The target is an AMP-binding enzyme from Bradyrhizobium septentrionale, possibly a single domain of it.

Target sequence: MLLRHPAIAACAIYPLPSELGEDEVAAAVQLRPGHALEAIDVVKHCEGQIAHFAIPRFVRIVTEMPLTENGKIRKVVLRDAGMTADIWDREAAGYKPRR

Starting minibinder: GNPPLSDKEIYDLLVIGMSLALQWYFRAKGASEKEKRKIFEEIAKEAKRKNPNLTAEFEPDDDDEDEDENSYRITFIYREGDGEPYEFIFEIDL

Backbone model:
């Protein structure tokens, strides 16, 4: 019974190599239609909840996740897309966490 | 039926789930499968402490024809009484 009750949010957490070759944390977030979310707001809220090193460097807010036939997120598609134009990079944006 | 969660409530639950999923991500790197599940059990207890209506489920991704696939799913489920569940799904690639 696929798609009988869609989740309120679907997220992928995966490593994405930086220009220097070190893996950084990436998050892709999809909310059910009708809800708004900005990448910077994800980071700001995480700042108060988790350690600084655990906060994702790369955040994408997506309207549709790439899915398998079984409804699983195709994370390889997200990784192969790499640093797309729609990805928010905390370091490129000049965001400085308070700690 | 039951009134729907507000946008603020949904956002607050998403942040709880995200923070716990990220904690699992960093602690699970290099861990045995047994340890990955034990770490999840700690995460699930923490979810319940943060919100008594919040439970969690853990699944390894069993599409494992490739031995290098380290994919997992953590689902946080918010439910008040007999109301409809709100699911927050985190698919995690180590």
């Amino acid at each position: 019974m696929l798609l009988r009750h869609p989740a309120i949010a679907a997220c992928a957490i995966y490593p994405l190599p930086s220009e220097l070759g070190e893996d950084e944390v990436a998050a892709a977030v999809q909310l059910r239609p009708g809800h708004a979310l900005e990448a910077i707001d994800v980071v700001k809220h995480c700042e108060g909840q988790i350690a600084h090193f655990a906060i994702p460097r790369f955040v994408r807010i997506v309207t549709e996740m790439p899915l398998t036939e079984n409804g699983k997120i195709r994370k390889v598609v997200l990784r192969d897309a790499g640093m797309t134009a729609d990805i928010w990079d905390r370091e490129a944006a000049g965001y400085k966490p308070r700690r | 039926g039951n009134p729907p969660l507000s946008d603020k409530e949904i956002y607050d639950l998403l942040v709880i789930g995200m923070s716990l999923a990220l904690q699992w991500y960093f602690r699970a790197k290099g861990a045995s499968e047994k340890e990955k599940r034990k770490i999840f059990e700690e995460i699930a207890k923490e979810a319940k402490r943060k919100n008594p209506n919040l439970t969690a489920e853990f699944e390894p991704d069993d599409d494992d024809e490739d031995e290098d696939e380290n994919s997992y799913r953590i689902t946080f489920i918010y439910r008040e009484g007999d109301g409809e569940p709100y699911e927050f799904i985190f698919e995690i690639d180590l």

Every structure and outcome here is computed rather than measured, with the effect of each change inferred from how a model rates the predicted interface.

We begin with D62A and E84G, both in binder loops. Asp62 has no lasting contact with the target, and Glu84 only grazes the target's His5. This mutant ranks about level with the start, so we keep neither change. Neither new residue holds a contact, and the old acids probably contribute little.

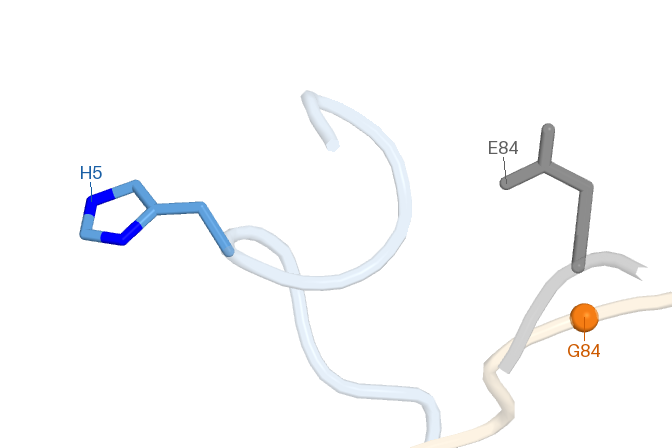
E84G near the target's His5, with the old side chain in gray, the new one in orange and target residues in blue. Here and below, any dashes link polar atoms that lie close in one sampled model; the discussion ignores those that don't recur across predictions.

Now take E91S and D93L, in the binder's third strand, which pairs with the target's backbone. Glu91 lies against the target's Lys72 and Ile73 and forms a salt bridge with Lys75, while Asp93 touches its Tyr14 and Lys75 and bridges to Arg79. The mutant ranks higher and becomes the best design so far. The strand pairing survives, Ser91 fits against the target's Ile73 and Lys75, and Leu93 reaches across its Tyr14, Pro15, Lys75, Val76 and Arg79. Lysine and arginine have long hydrocarbon stems, so nonpolar packing may serve better here than the lost salt bridges.

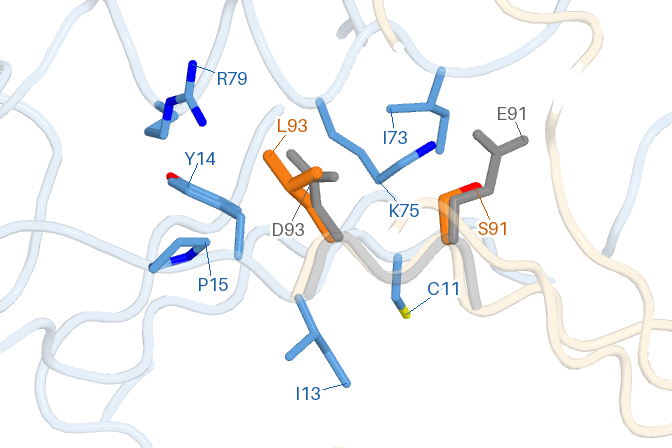
E91S and D93L among the target's Tyr14, Pro15, Ile73, Lys75 and Arg79.

Next come I10K and S91I. Ile10, in the binder's first helix, rests on the target's Ile8, and Ser91 sits by its Ile73 and Lys75. The pair ranks lower. Lys10 still reaches Ile8, but Ile91 loses Lys75, as do the binder's Asp61 and Ser71. A bulky, branched residue may displace that lysine, though the new charge at position 10 could also be responsible.

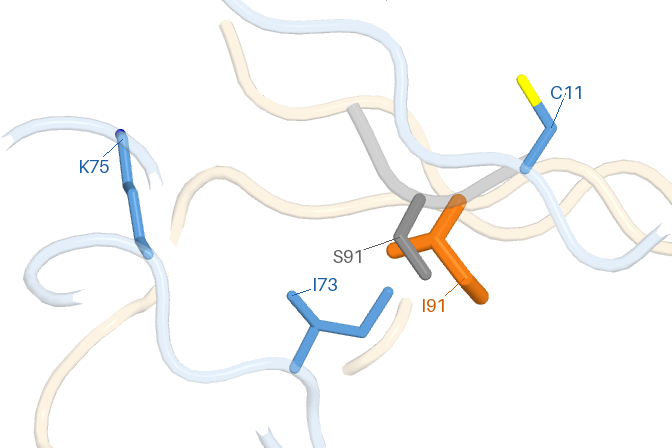
S91I beside the target's Cys11, Ile73 and Lys75.

Y11R and L93F replace a helix tyrosine that leans on the target's Leu37 and the leucine lying across its Tyr14 and Pro15. The ranking is essentially unchanged. Arg11 keeps Leu37 and adds the target's His45, while Phe93 gains its Ile73 but gives up Pro15, Val76 and Arg79. Gains and losses may simply cancel.

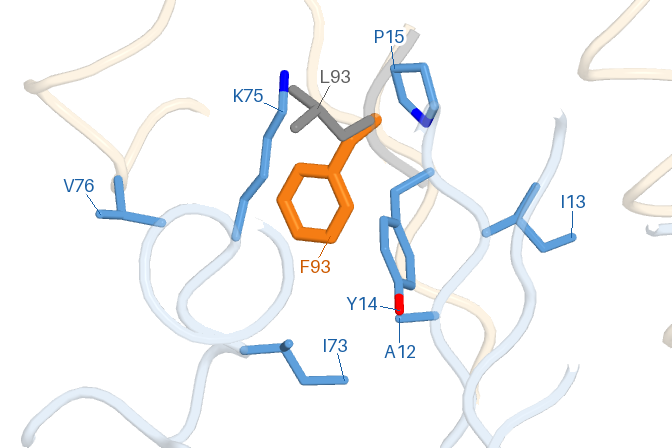
L93F with the target's Tyr14, Pro15, Ile73, Lys75 and Val76.

In the first helix, Y11E and V15L alter the tyrosine on the target's Leu37 and a valine that touches only its His45. This mutant ranks better, and we carry both changes forward. Glu11 keeps Leu37 and hydrogen bonds to the target's His35 and the backbone of Ala36. Leu15 spans its Leu37, Val42 and His45. The longer leucine plausibly fills a nonpolar patch while glutamate secures the polar rim, but we cannot divide the credit.

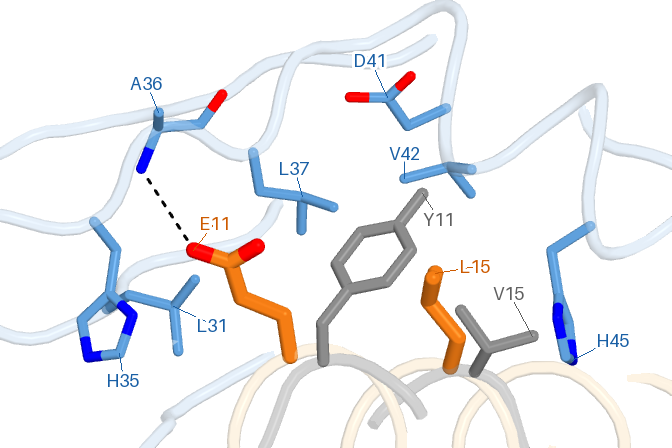
Y11E and V15L facing the target's His35, Ala36, Leu37, Val42 and His45.

Consider K50M and D66E. Lys50, in the second helix, hydrogen bonds to the target's Gln49, and the loop residue Asp66 touches its Val76. The result ranks alongside the best design so far. Met50 only brushes Gln49, and Glu66 finds a salt bridge with the target's Arg74, suggesting that these outlying contacts are interchangeable.

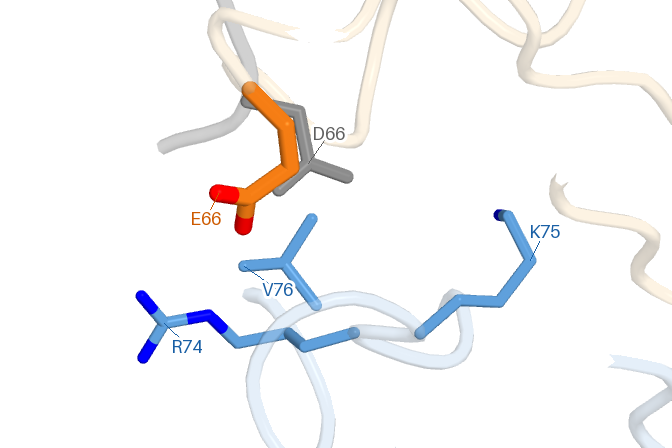
D66E near the target's Arg74, Lys75 and Val76.

E11D shortens the glutamate bonded to the target's His35 and Ala36, and D61Q neutralizes a loop aspartate paired with its Lys75. Together they rank worse. Asp11 keeps the His35 bond but no longer reaches the Ala36 backbone, and Gln61 merely rests on the target's Lys72. Either lost reach or lost charge could account for the drop.

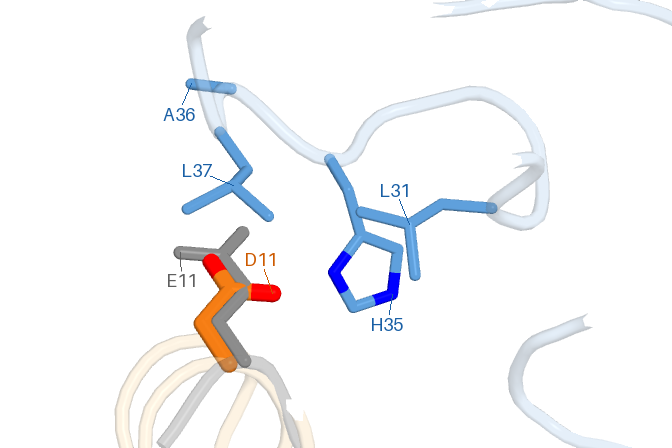
E11D beside the target's His35, Ala36 and Leu37.

We turn to F26A and I89R. Phe26, in the first helix, contacts the target's Val25, Phe53 and Ala54, and Ile89, in the pairing strand, touches its Ala7. The mutant ranks higher, giving us a new best design so far. Ala26 retains only Phe53. Arg89 preserves the old contacts and adds a hydrogen bond to the backbone of the target's His5, despite lying near its positive Arg4. That bond may help, or the helix may settle more easily without the large ring.

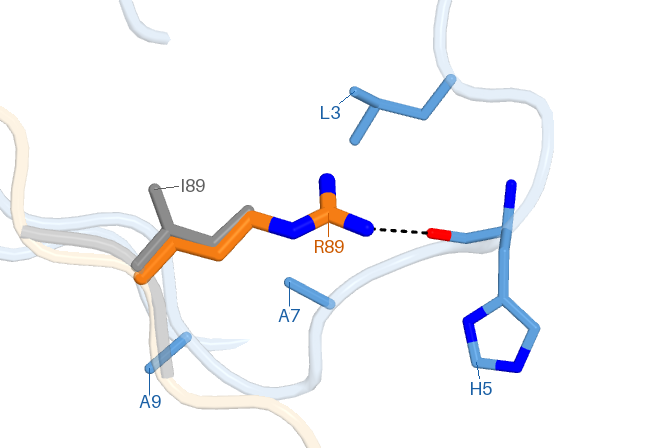
I89R near the target's Leu3, His5, Ala7 and Ala9.

A26K and R89I revisit those positions, where alanine touches the target's Phe53 and arginine bonds to its His5. This combination ranks lower. Lys26 contacts Phe53 and Ala54 and bonds to the Phe53 backbone, while Ile89 loses the His5 bond. Extra contacts at position 26 evidently guarantee nothing, though either change could be the cause.

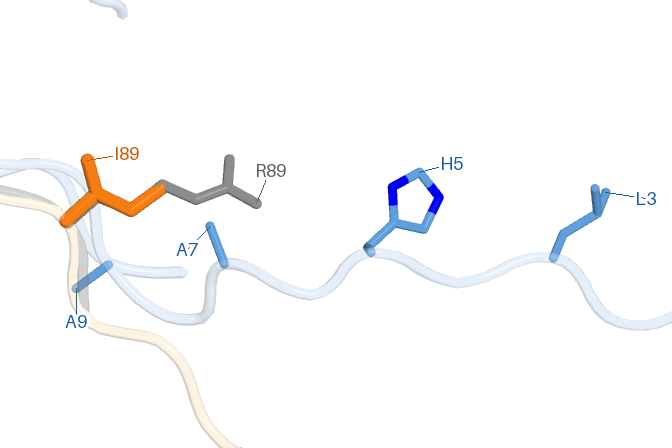
R89I with the target's Leu3, His5, Ala7 and Ala9.

Along the first helix, I16S replaces a residue that skims the target's His45, and Q23Y one that rests on its Ile50. The mutant ranks worse. Ser16 remains marginal, and Tyr23 hardly meets Ile50. The binder's Glu11 also loses the target's Ala36, and Leu14 loses its Cys11 and Val29, so the helix may have shifted.

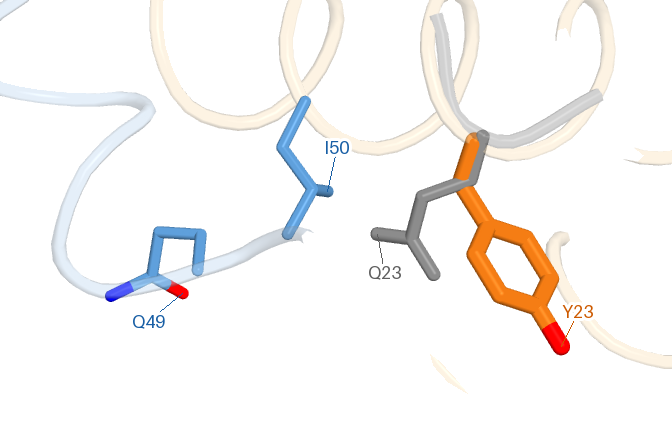
Q23Y beside the target's Gln49 and Ile50.

What about D7H and R89N? Asp7, early in the first helix, touches the target's His35, and Arg89 reaches its His5 and Ala7. The ranking barely moves. His7 keeps His35 and adds a bond to the backbone of the target's Gly34, while Asn89 keeps only the strand pairing. Either the arginine's contacts are dispensable or His7 makes up for them.

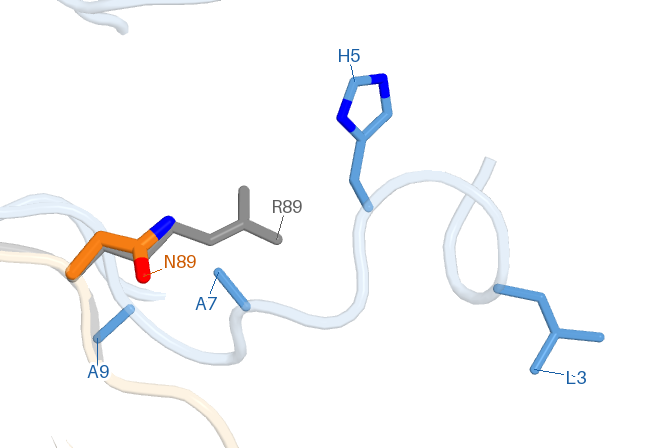
R89N near the target's His5, Ala7 and Ala9.

R73K and F88Y are conservative changes in the binder's strands. Arg73 lies near the target's like-charged Lys72, and Phe88 touches its Ile8. This mutant ranks neither higher nor lower. Neither replacement keeps a stable contact, so perhaps relieved repulsion offsets lost packing, or perhaps neither matters much.

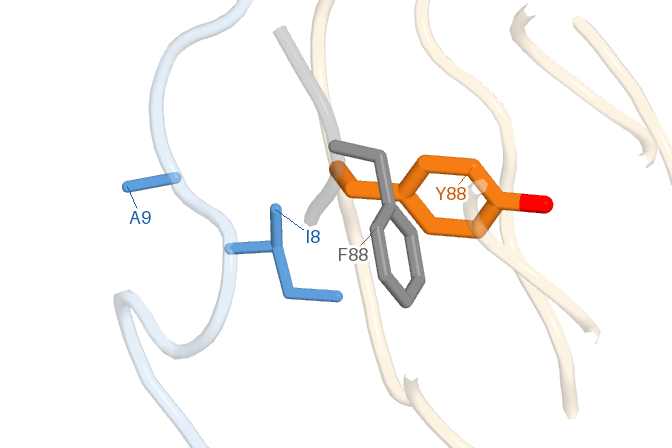
F88Y beside the target's Ile8 and Ala9.

With D61M and S91P, we change the aspartate bridging the target's Lys72 and Lys75 and the serine whose backbone pairs with its Cys11 and Ile13. Down goes the mutant in rank. Met61 touches the target's Gly71 and Lys72 without a salt bridge, and Pro91 loses the bond to Cys11. Proline has no backbone hydrogen to donate, so interrupted strand pairing is a likely contributor.

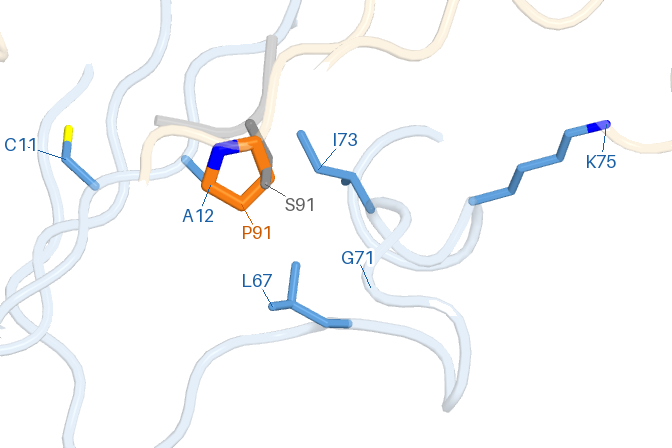
S91P among the target's Cys11, Leu67, Gly71, Ile73 and Lys75.

Then we have L14R and E87D. Leu14, in the first helix, nestles among the target's Ala9, Cys11, Val29 and Leu31, while Glu87 pairs with the backbone of its Ile8 and Ala9. These changes rank worse. Arg14 keeps only Ala9, and Asp87 loses the pairing. A charge suits that nonpolar pocket poorly, and aspartate is a weak strand former, so both may hurt.

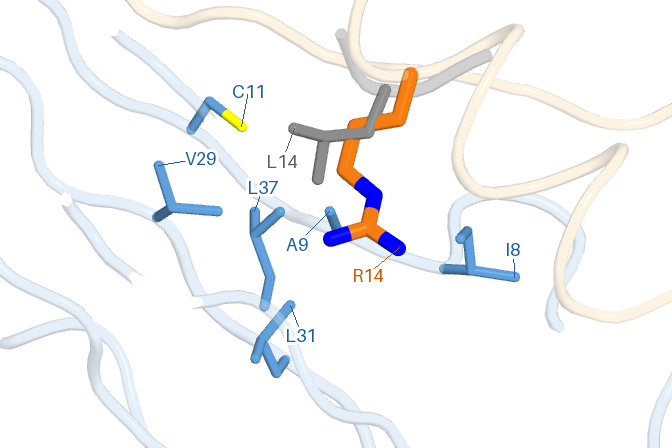
L14R among the target's Ala9, Cys11, Val29 and Leu31.

A21S and S91A exchange small residues, one in the helix just grazing the target's Ile13, the other against its Ile73 and Lys75. The mutant ranks about the same. Both positions keep their contacts, which suggests that position 91 needs smallness and an ordinary backbone more than a hydroxyl.

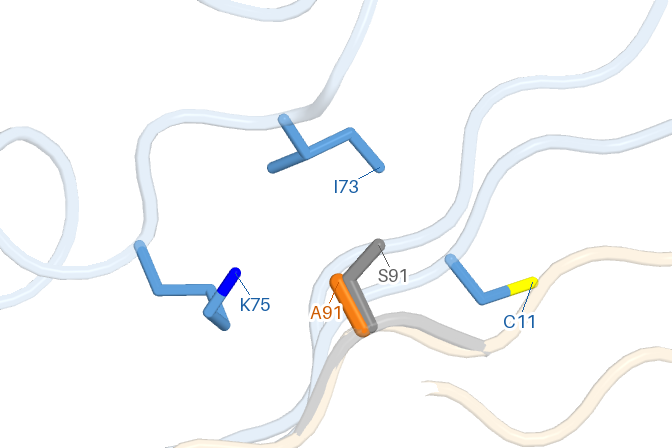
S91A beside the target's Cys11, Ile73 and Lys75.

L15I and L93K replace two leucines, the first on the target's Leu37, Val42 and His45, the second on its Tyr14, Pro15, Lys75 and Arg79. The outcome is a lower rank. Ile15 retains only His45, while Lys93 loses Tyr14 and brings a positive charge close to Arg79. Poorer shape at one site and repulsion at the other are both plausible causes.

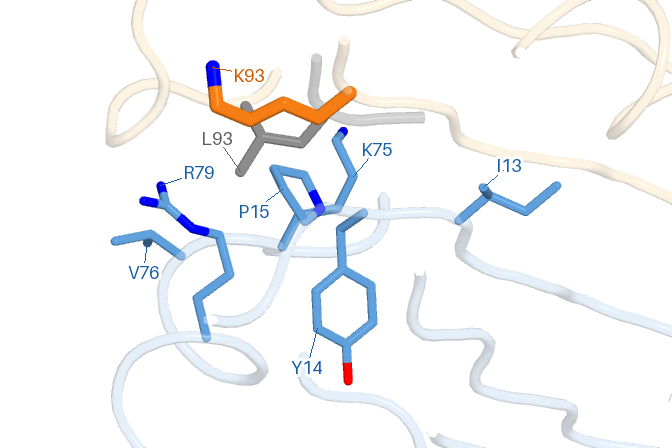
L93K with the target's Tyr14, Pro15, Lys75 and Arg79.

Now try K50Q and E87W. Lys50 by this stage barely meets the target's Gln49, and Glu87 touches its Ala7 and pairs with Ile8 and Ala9. We see no real difference in rank. Gln50 makes no lasting contact, and Trp87 reproduces the glutamate's contacts, so position 87 seems to work mainly through its backbone.

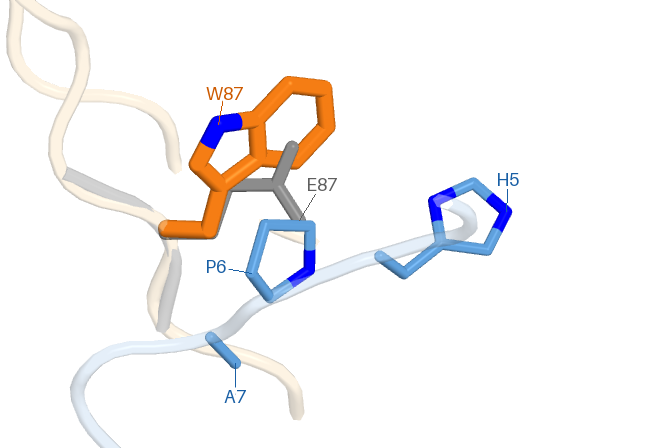
E87W near the target's His5, Pro6 and Ala7.

I16T and A21Y alter helix residues that only brush the target's His45 and Ile13, respectively. This mutant ranks far worse. Thr16 gains a backbone hydrogen bond to His45 and Tyr21 presses on Ile13, but the binder's Leu14 loses the target's Cys11 and Val29, and Glu11 loses its Ala36. The large ring may wedge the helix out of place, although similar losses accompanied I16S, so position 16 may share the blame.

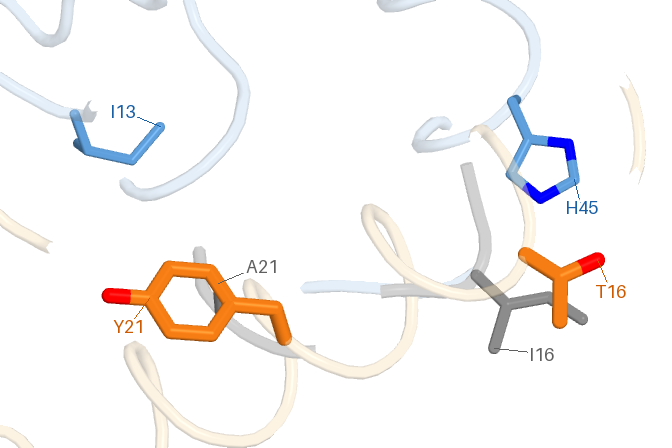
I16T and A21Y beside the target's Ile13 and His45.

L15V and R89I restore two starting residues, removing the leucine on the target's Leu37, Val42 and His45 and the arginine bonded to its His5. The mutant ranks lower. Val15 reaches only His45, Ile89 keeps only the strand pairing, and the binder's Leu14 loses the target's Ala9 and Cys11. The resemblance to the L15I mutant suggests that leucine helps seat the helix, though position 89 may also contribute.

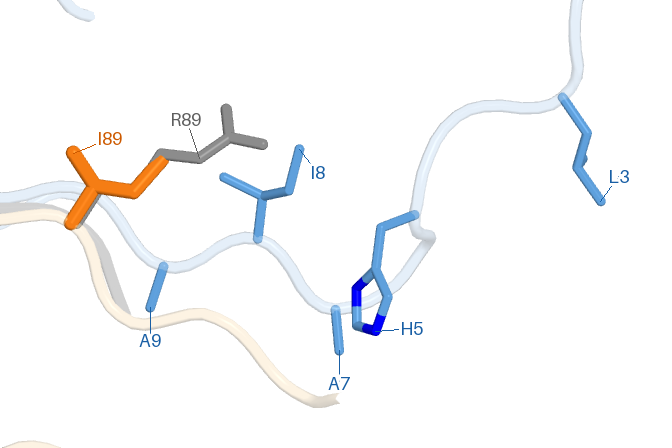
R89I near the target's His5, Ala7, Ile8 and Ala9.

The overall best therefore carries Y11E, V15L, F26A, I89R, E91S and D93L. It ranks far better than the start, and its interface is predicted with confidence.

Final design: GNPPLSDKEIEDLLLIGMSLALQWYARAKGASEKEKRKIFEEIAKEAKRKNPNLTAEFEPDDDDEDEDENSYRITFIYREGDGEPYEFRFSILL

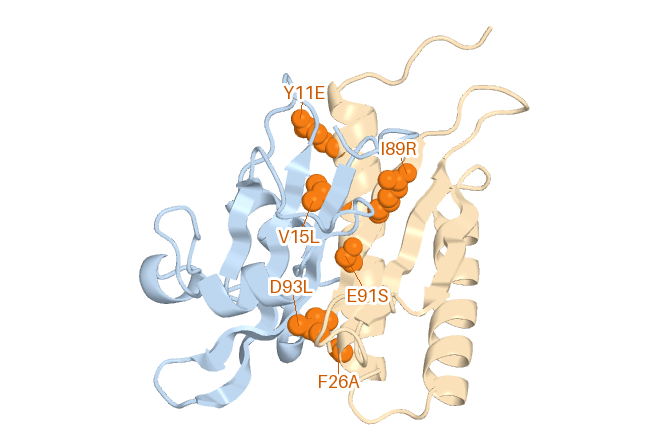
The final complex, with the target in pale blue, the binder in pale orange and the side chains that differ from the start as orange spheres.

So what does this target want? Since the changes came in pairs, individual preferences remain inferences. The predictions favor an unbroken binder strand from position 87 to 93, paired with the target's backbone from Ile8 to Ile13. On that strand they favor serine or alanine at 91 and a nonpolar leucine, or possibly phenylalanine, at 93. Arginine suits 89, though asparagine can also serve.

Beside the strand, they favor a helix with Leu14 in the pocket by the target's Val29 and Leu31, Leu15 against its Leu37, Val42 and His45, and Met18 and Leu22 on its Ile13. Glutamate at 11 reaches the target's backbone, small residues suit 21 and 26, and a loop aspartate at 61 complements the target's lysines.

The predictions argue against proline or a bulky branched residue at 91, aspartate at 87, positive charge at 14 or 93, valine or isoleucine at 15, small polar residues at 16, and large rings at 21 or 23.